The target is a STAS/SEC14 domain-containing protein from Paraglaciecola: MSRFPTHGSVELDIEENILLVEGCGPWNLESVVEAELEVVPLLKQLSVGPWGALVALRGDPIYVPDAAVFMSKVIREQKMLGRVASALIIEHSATPEFSKRHLGQIYDDAGERYRFFPNKEQAKWWLIQQIIHASR

The starting design is a 93-residue minibinder: NPNEIEVTPRVARLIDELIREMRRAIELLEGFPDLQRVARRILALYGPALYKGARANFEFVQEFYDELDERVDDPEIKRVIKRIQRILDEILN

Predicted structure:
């Protein structure tokens, strides 16, 4: 059985209790599944306490329908492993308000606390505050 | 199921019409290449999925065309957007 080729890119890294996500959309299900597999080994380190995601997205940051459903599911599962919030930056989008609504629906469906920021410094500051609050 | 639209023959014809109008909007967006690119991608990525009847997919398309309506002032483009909005309202309500 052949699989669809992946579309879009996702790069993952860790900085202490923050998952760093860099994405260039659009994304199909195959690319989101690949990214989920890459995050699994990182979860052992992250899951020792509350943690958050710093997510910077560009291109046309659009998830195809089955990828959007899968993303909400993955985030819900990660919340059971200590994920407390996502700070999002839309670095490039032709339709920024539509992108915020599309991404927001995914995070809303996951029950995730999230906020959009113009830059990584403001996003990281807010995210650290969310992690500190969850630690109390 | 409130998350699903039953895709009767009538609803399927509305989806056919919706897709035709989305193609027309794309043609008219030649003067707005970034918006045209996004509109093309939305049609390619979501168009076939509309026939599955998930309410969220119609709402996704609706959200895009509502923003497009705010961003463009060209009367011919706005006429097509209004037709798209009316078709989506009929499918969703």
């Amino acid at each position: 059985m052949s699989r669809f080729p992946t579309h879009g890119s996702v790069e993952l890294d860790i900085e202490e209790n923050i998952l760093l996500v860099e994405g260039c959309g659009p994304w199909n299900l195959e690319s989101v599944v690949e990214a989920e597999l890459e995050v699994v080994p990182l979860l052992k380190q992250l899951s020792v306490g509350p943690w958050g995601a710093l997510v910077a997205l560009r291109g046309d940051p659009i998830y195809v329908p089955d990828a959007a459903v899968f993303m909400s599911k993955v985030i819900r599962e990660q919340k059971m492993l200590g994920r407390v919030a996502s700070a999002l930056i839309i670095e490039h989008s032709a339709t920024p308000e539509f992108s915020k609504r599309h991404l927001g629906q995914i995070y809303d469906d996951a029950g995730e606390r999230y906020r959009f920021f113009p830059n990584k410094e403001q996003a990281k500051w807010w995210l650290i505050q969310q992690i500190i609050h969850a630690s109390r | 199921n409130p998350n699903e639209i039953e895709v009767t023959p009538r609803v399927a014809r509305l989806i056919d019409e919706l897709i035709r109008e989305m193609r027309r909007a794309i043609e008219l967006l030649e003067g707005f290449p970034d918006l045209q690119r996004v509109a093309r991608r939305i049609l390619a990525l979501y168009g076939p999925a509309l026939y599955k009847g998930a309410r969220a997919n119609f709402e996704f398309v609706q959200e895009f065309y509502d923003e497009l309506d705010e961003r463009v002032d060209d009367p011919e483009i706005k006429r097509v957007i209004k037709r798209i909005q009316r078709i989506l309202d009929e499918i969703l309500n």

The site combines target loop residues, including P26, D60, I62 to V64 and T95, with helical residues such as P65, F98, R101 and H102. The binder meets it with helices 2 and 3. All structures and changes in binding described here are computed, not measured.

The first step makes E63→Y in binder helix 3, where the glutamate lies against target F98 and forms a salt bridge with target R101. Compared with the start, the variant shows a predicted gain in affinity and becomes the running best. The tyrosine touches both residues without the salt bridge, which suggests that an aromatic ring suits this surface better than a charge.

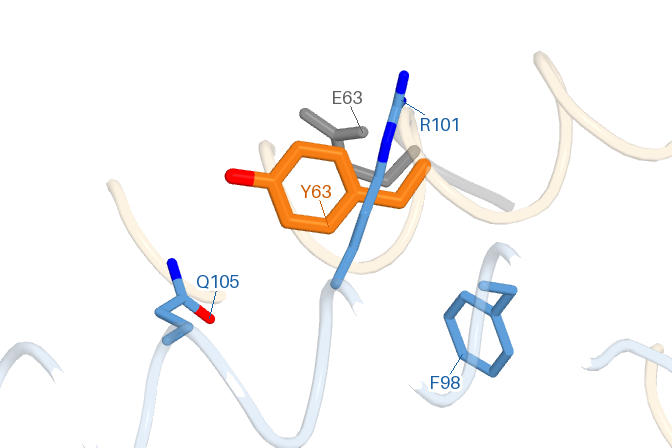
E63→Y, with the old side chain gray, the new one orange, and target F98, R101 and Q105 blue. Only one of the repeated predictions is pictured each time, with dashes for its possible hydrogen bonds; some don't hold up in repeat predictions, and the text doesn't count them.

R41→N, in helix 2, replaces an arginine that rests on target P26 and D60 and pairs with the latter's charge. Predicted affinity sinks below the running best. Asparagine hydrogen-bonds to D60, but the salt bridge and packing are gone, and it probably covers too little of the loop surface.

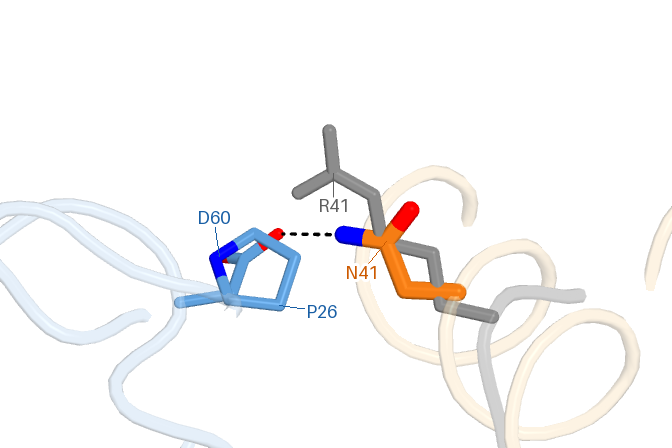
R41→N beside target P26 and D60.

F64→R changes a helix 3 phenylalanine that sits against target T95 and F98. On this prediction, binding would be far weaker. No reliable bound arrangement emerges, plausibly because a charged side chain is a poor partner for this largely nonpolar patch.

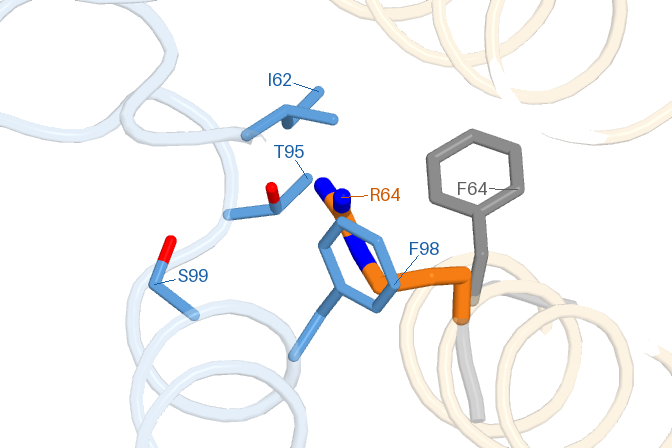
F64→R overlaid on the earlier design's pose, with target I62, T95, F98 and S99.

V7→D + Y46→F alters a binder loop valine with no stable target contact and a helix 2 tyrosine that touches target V64 and P65 and hydrogen-bonds to the backbone of target Y63. In silico, the pair looks like a large downgrade. The binder cannot be placed with confidence, and this step alone cannot separate the two substitutions.

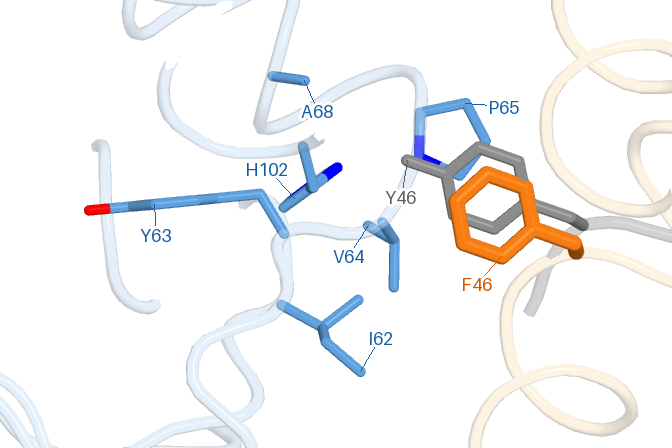
Y46→F among target I62, Y63, V64 and P65.

Y46→W puts tryptophan in place of the same tyrosine, with its bond to the target backbone. The variant's modelled binding falls far short of the running best. There is no dependable complex to inspect, but the bulkier ring probably cannot offer a hydrogen bond from where the hydroxyl sat.

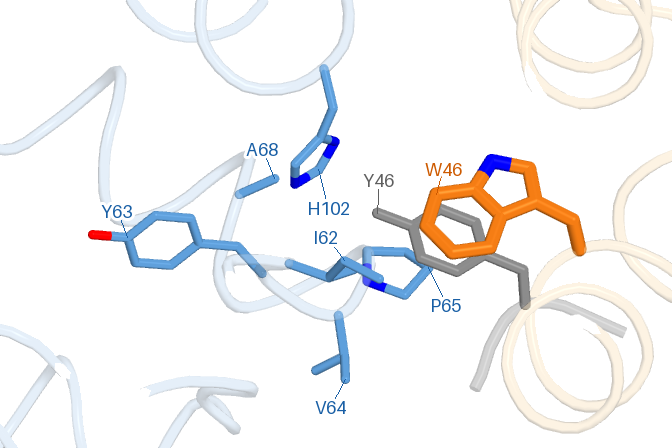
Y46→W among target I62, Y63, V64 and P65.

A49→L + F64→I changes a helix 2 alanine touching target P65 and the phenylalanine on target T95 and F98. Relative to the running best, this binder shows a large predicted loss of affinity. Its placement is uncertain; crowding at P65, loss of the aromatic ring, or both could be responsible.

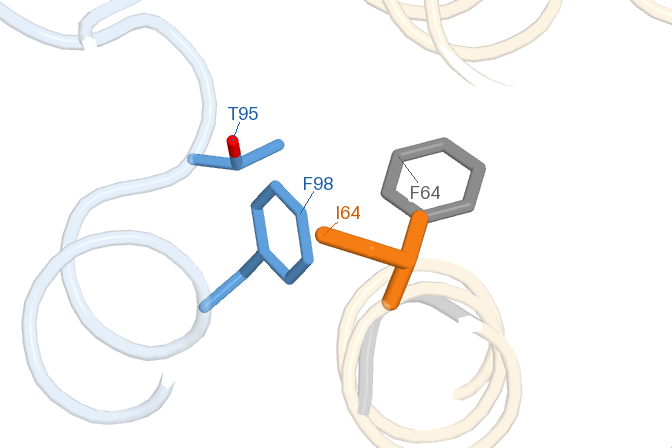
F64→I superimposed on the earlier design's pose, with target T95 and F98.

A44→S modifies a helix 2 alanine that only grazes target F4. Predicted affinity stays about level with the running best, and the alanine is kept. Serine makes no lasting target contact, consistent with a peripheral position.

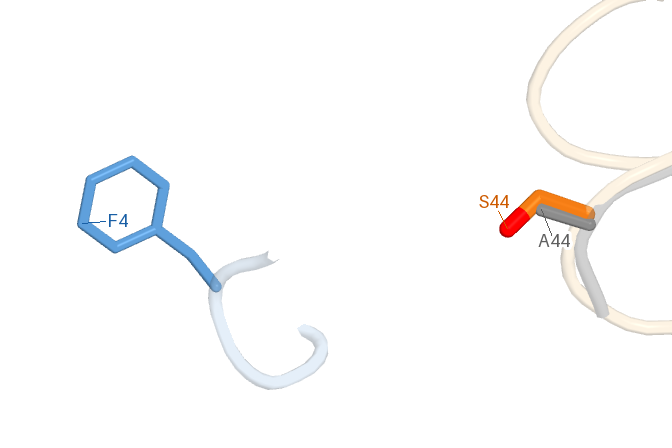
A44→S near target F4.

R37→Y + R41→W replaces two helix 2 arginines that form salt bridges with target D60, the second also touching target P26. The prediction is for much weaker binding. No trustworthy pose results. Removing both positive charges near D60 may be costly, as may adding two large rings.

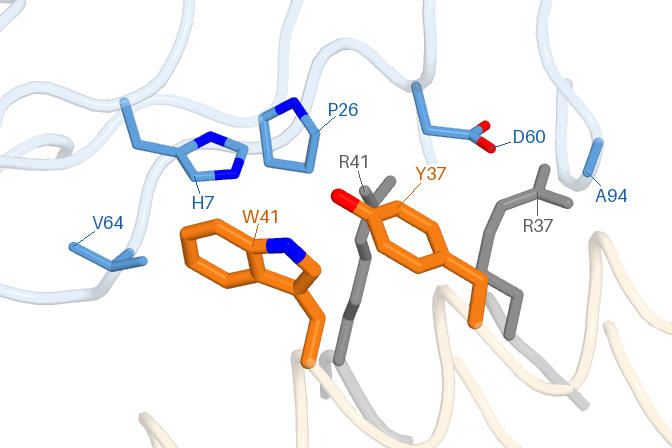
R37→Y + R41→W with target H7, P26, D60, V64 and A94.

Y46→F, now alone, removes the hydroxyl that bonds to the backbone of target Y63. Computationally, this looks like a severe downgrade. The complex is again poorly defined, so this substitution suffices for a large loss without V7→D. Since the ring is retained, the missing hydrogen bond is the likely cause.

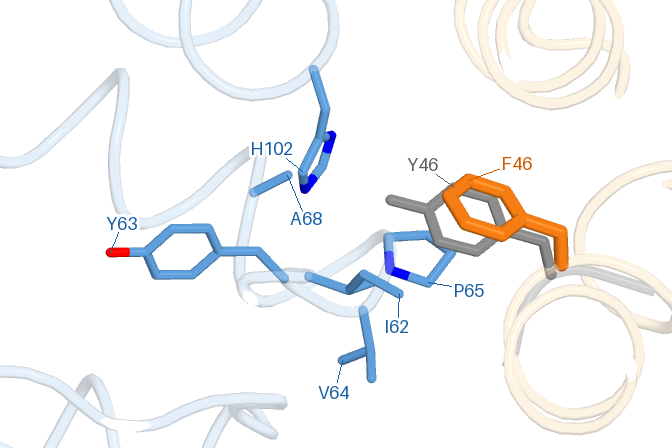
Y46→F overlaid on the earlier design's pose, with target I62, Y63, V64 and P65.

F64→I, also alone, exchanges the ring lying on target T95 and F98 for a branched aliphatic side chain. Modelled binding underperforms the running best by a wide margin, with no well-defined pose. Taken with F64→R, this suggests that the position needs the reach and flat face of phenylalanine, and that hydrophobicity is not enough.

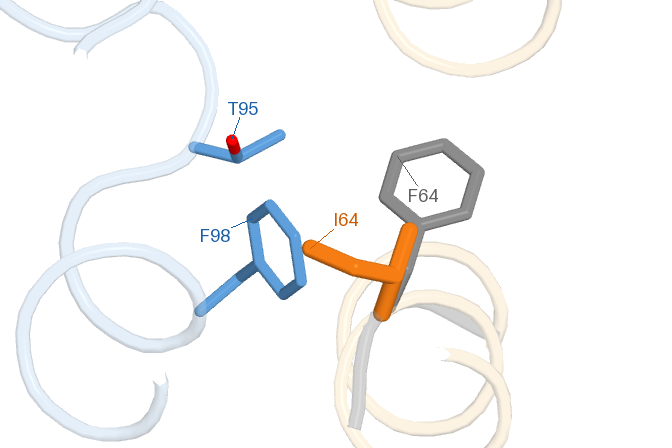
F64→I laid onto the earlier design's pose beside target T95 and F98.

R41→H + F60→L changes the arginine on target P26 and D60 and a helix 3 phenylalanine that, in the running best, contacts target I62, F98 and H102. The binder carrying both shows a large predicted gain in affinity, and both are carried forward. Histidine hydrogen-bonds to target D60 and fits against it and target F4, P26 and I62. Leucine retains F98 and H102, while binder Y63 loses contact with F98. Broader packing at binder position 41, which asparagine lacked, and an easier fit at position 60 may both contribute, but neither is isolated.

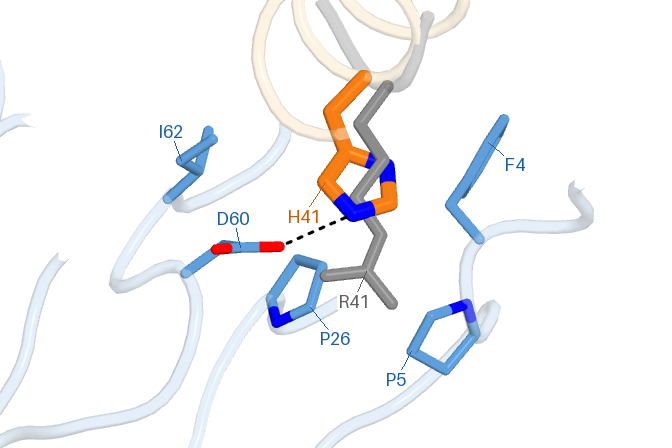
R41→H with target F4, P5, P26, D60 and I62.

R71→K replaces a helix 3 arginine that hydrogen-bonds to the backbone of target A94. Affinity is expected to stay roughly level with the running best, which keeps its arginine. Lysine only brushes target A94, T95 and P96, so that bond seems to add little.

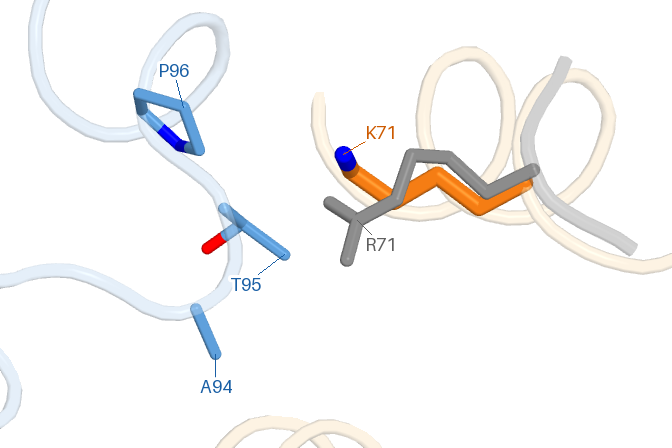
R71→K beside target A94, T95 and P96.

L60→E introduces an acid where the binder's leucine meets target F98 and H102. On this prediction, binding would be much weaker. Glutamate keeps both contacts and hydrogen-bonds to H102. Elsewhere, binder R71 comes to rest on target P96, but it and binder Y46 lose their bonds to the target backbone. A charge beside F98 is probably costly to bury and may shift the binder.

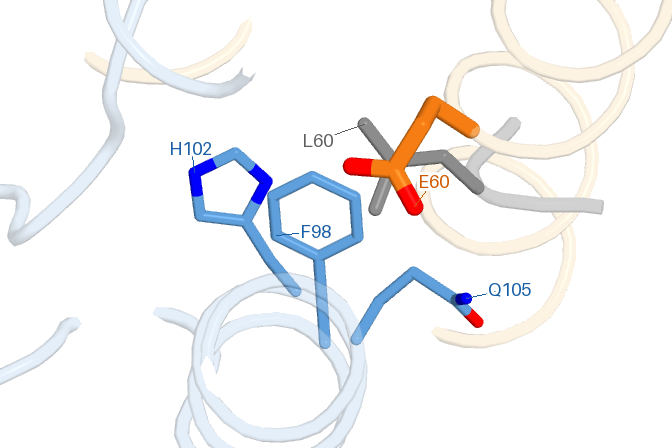
L60→E with target F98, H102 and Q105.

Y46→F + L60→M alters the tyrosine that engages target Y63, V64 and P65, along with the leucine on target F98 and H102. In silico, the pair looks like a downgrade. Phenylalanine keeps only P65, methionine preserves the leucine's contacts, and binder L45 gains target I62. The lost backbone bond is the likeliest cause, though methionine's own effect is unknown.

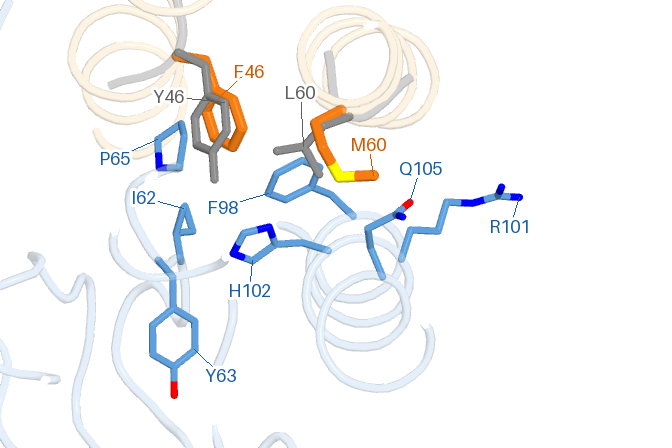
Y46→F + L60→M with target I62, Y63, P65, F98 and H102.

Y46→F + A56→E removes the same hydroxyl and changes a helix 3 alanine whose backbone hydrogen-bonds to target Q105. The variant's computed binding trails the running best by a large margin. Phenylalanine touches target I62 and P65 without the backbone bond, and glutamate lies near target D109, with the Q105 bond gone. Repulsion between the two acids may compound the loss of the hydroxyl.

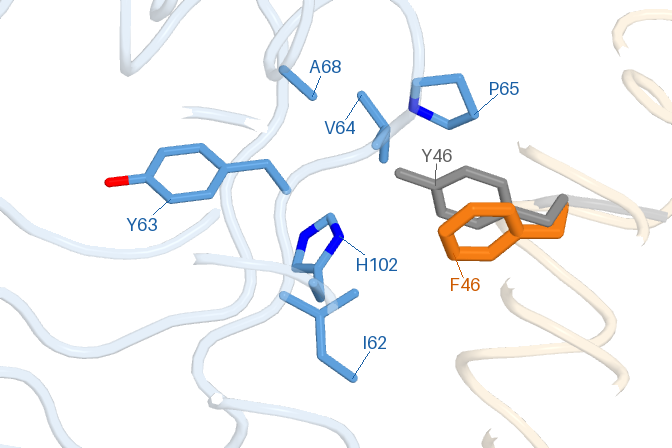
Y46→F with target I62, Y63, V64 and P65.

L60→V shortens the binder side chain that contacts target F98 and H102. Against the running best, this variant shows a large predicted gain in affinity, and the substitution is kept. Valine touches only F98, while binder I42 gains target I62, and binder A49 and N57 gain target P65. A compact nonpolar residue probably lets both helices settle closer to the target.

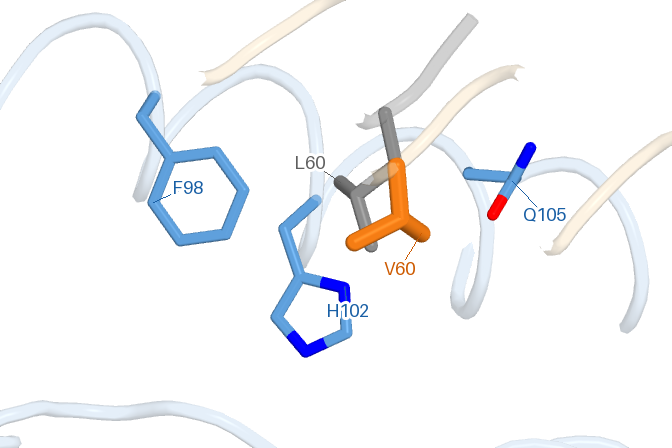
L60→V with target F98, H102 and Q105.

The best design overall carries R41→H + F60→V + E63→Y, has a confidently modelled interface, and is predicted to bind far better than the start: NPNEIEVTPRVARLIDELIREMRRAIELLEGFPDLQRVARHILALYGPALYKGARANFEVVQYFYDELDERVDDPEIKRVIKRIQRILDEILN

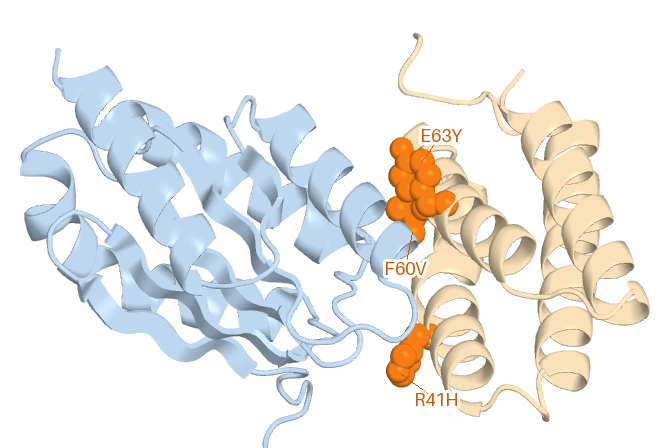
The final complex, with the target pale blue, the binder pale orange, and the side chains that differ from the start as orange spheres.

The predictions favor a binder with two aromatic anchors: tyrosine at position 46, bonding to the backbone of target Y63, and phenylalanine at 64, lying on target T95 and F98. Around F98 they also favor a small nonpolar residue at binder position 60, best filled by valine, and a tyrosine at 63 that reaches target R101. Near target D60, the preferred design keeps arginine at 37 and has a histidine at 41 that both packs and hydrogen-bonds, although neither is assessed alone. Binder E67 also bonds to the backbone of target E97 and F98, but is never varied.

Conservative substitutions at binder positions 44 and 71 make little predicted difference. The predictions disfavor removing the hydroxyl or enlarging the ring at 46, losing the ring at 64, placing a charge at 60 or 64, and shortening 41 to asparagine. On the weaker evidence of paired substitutions, they also disfavor large aromatics at 37 and 41 together, and an acid facing target D109.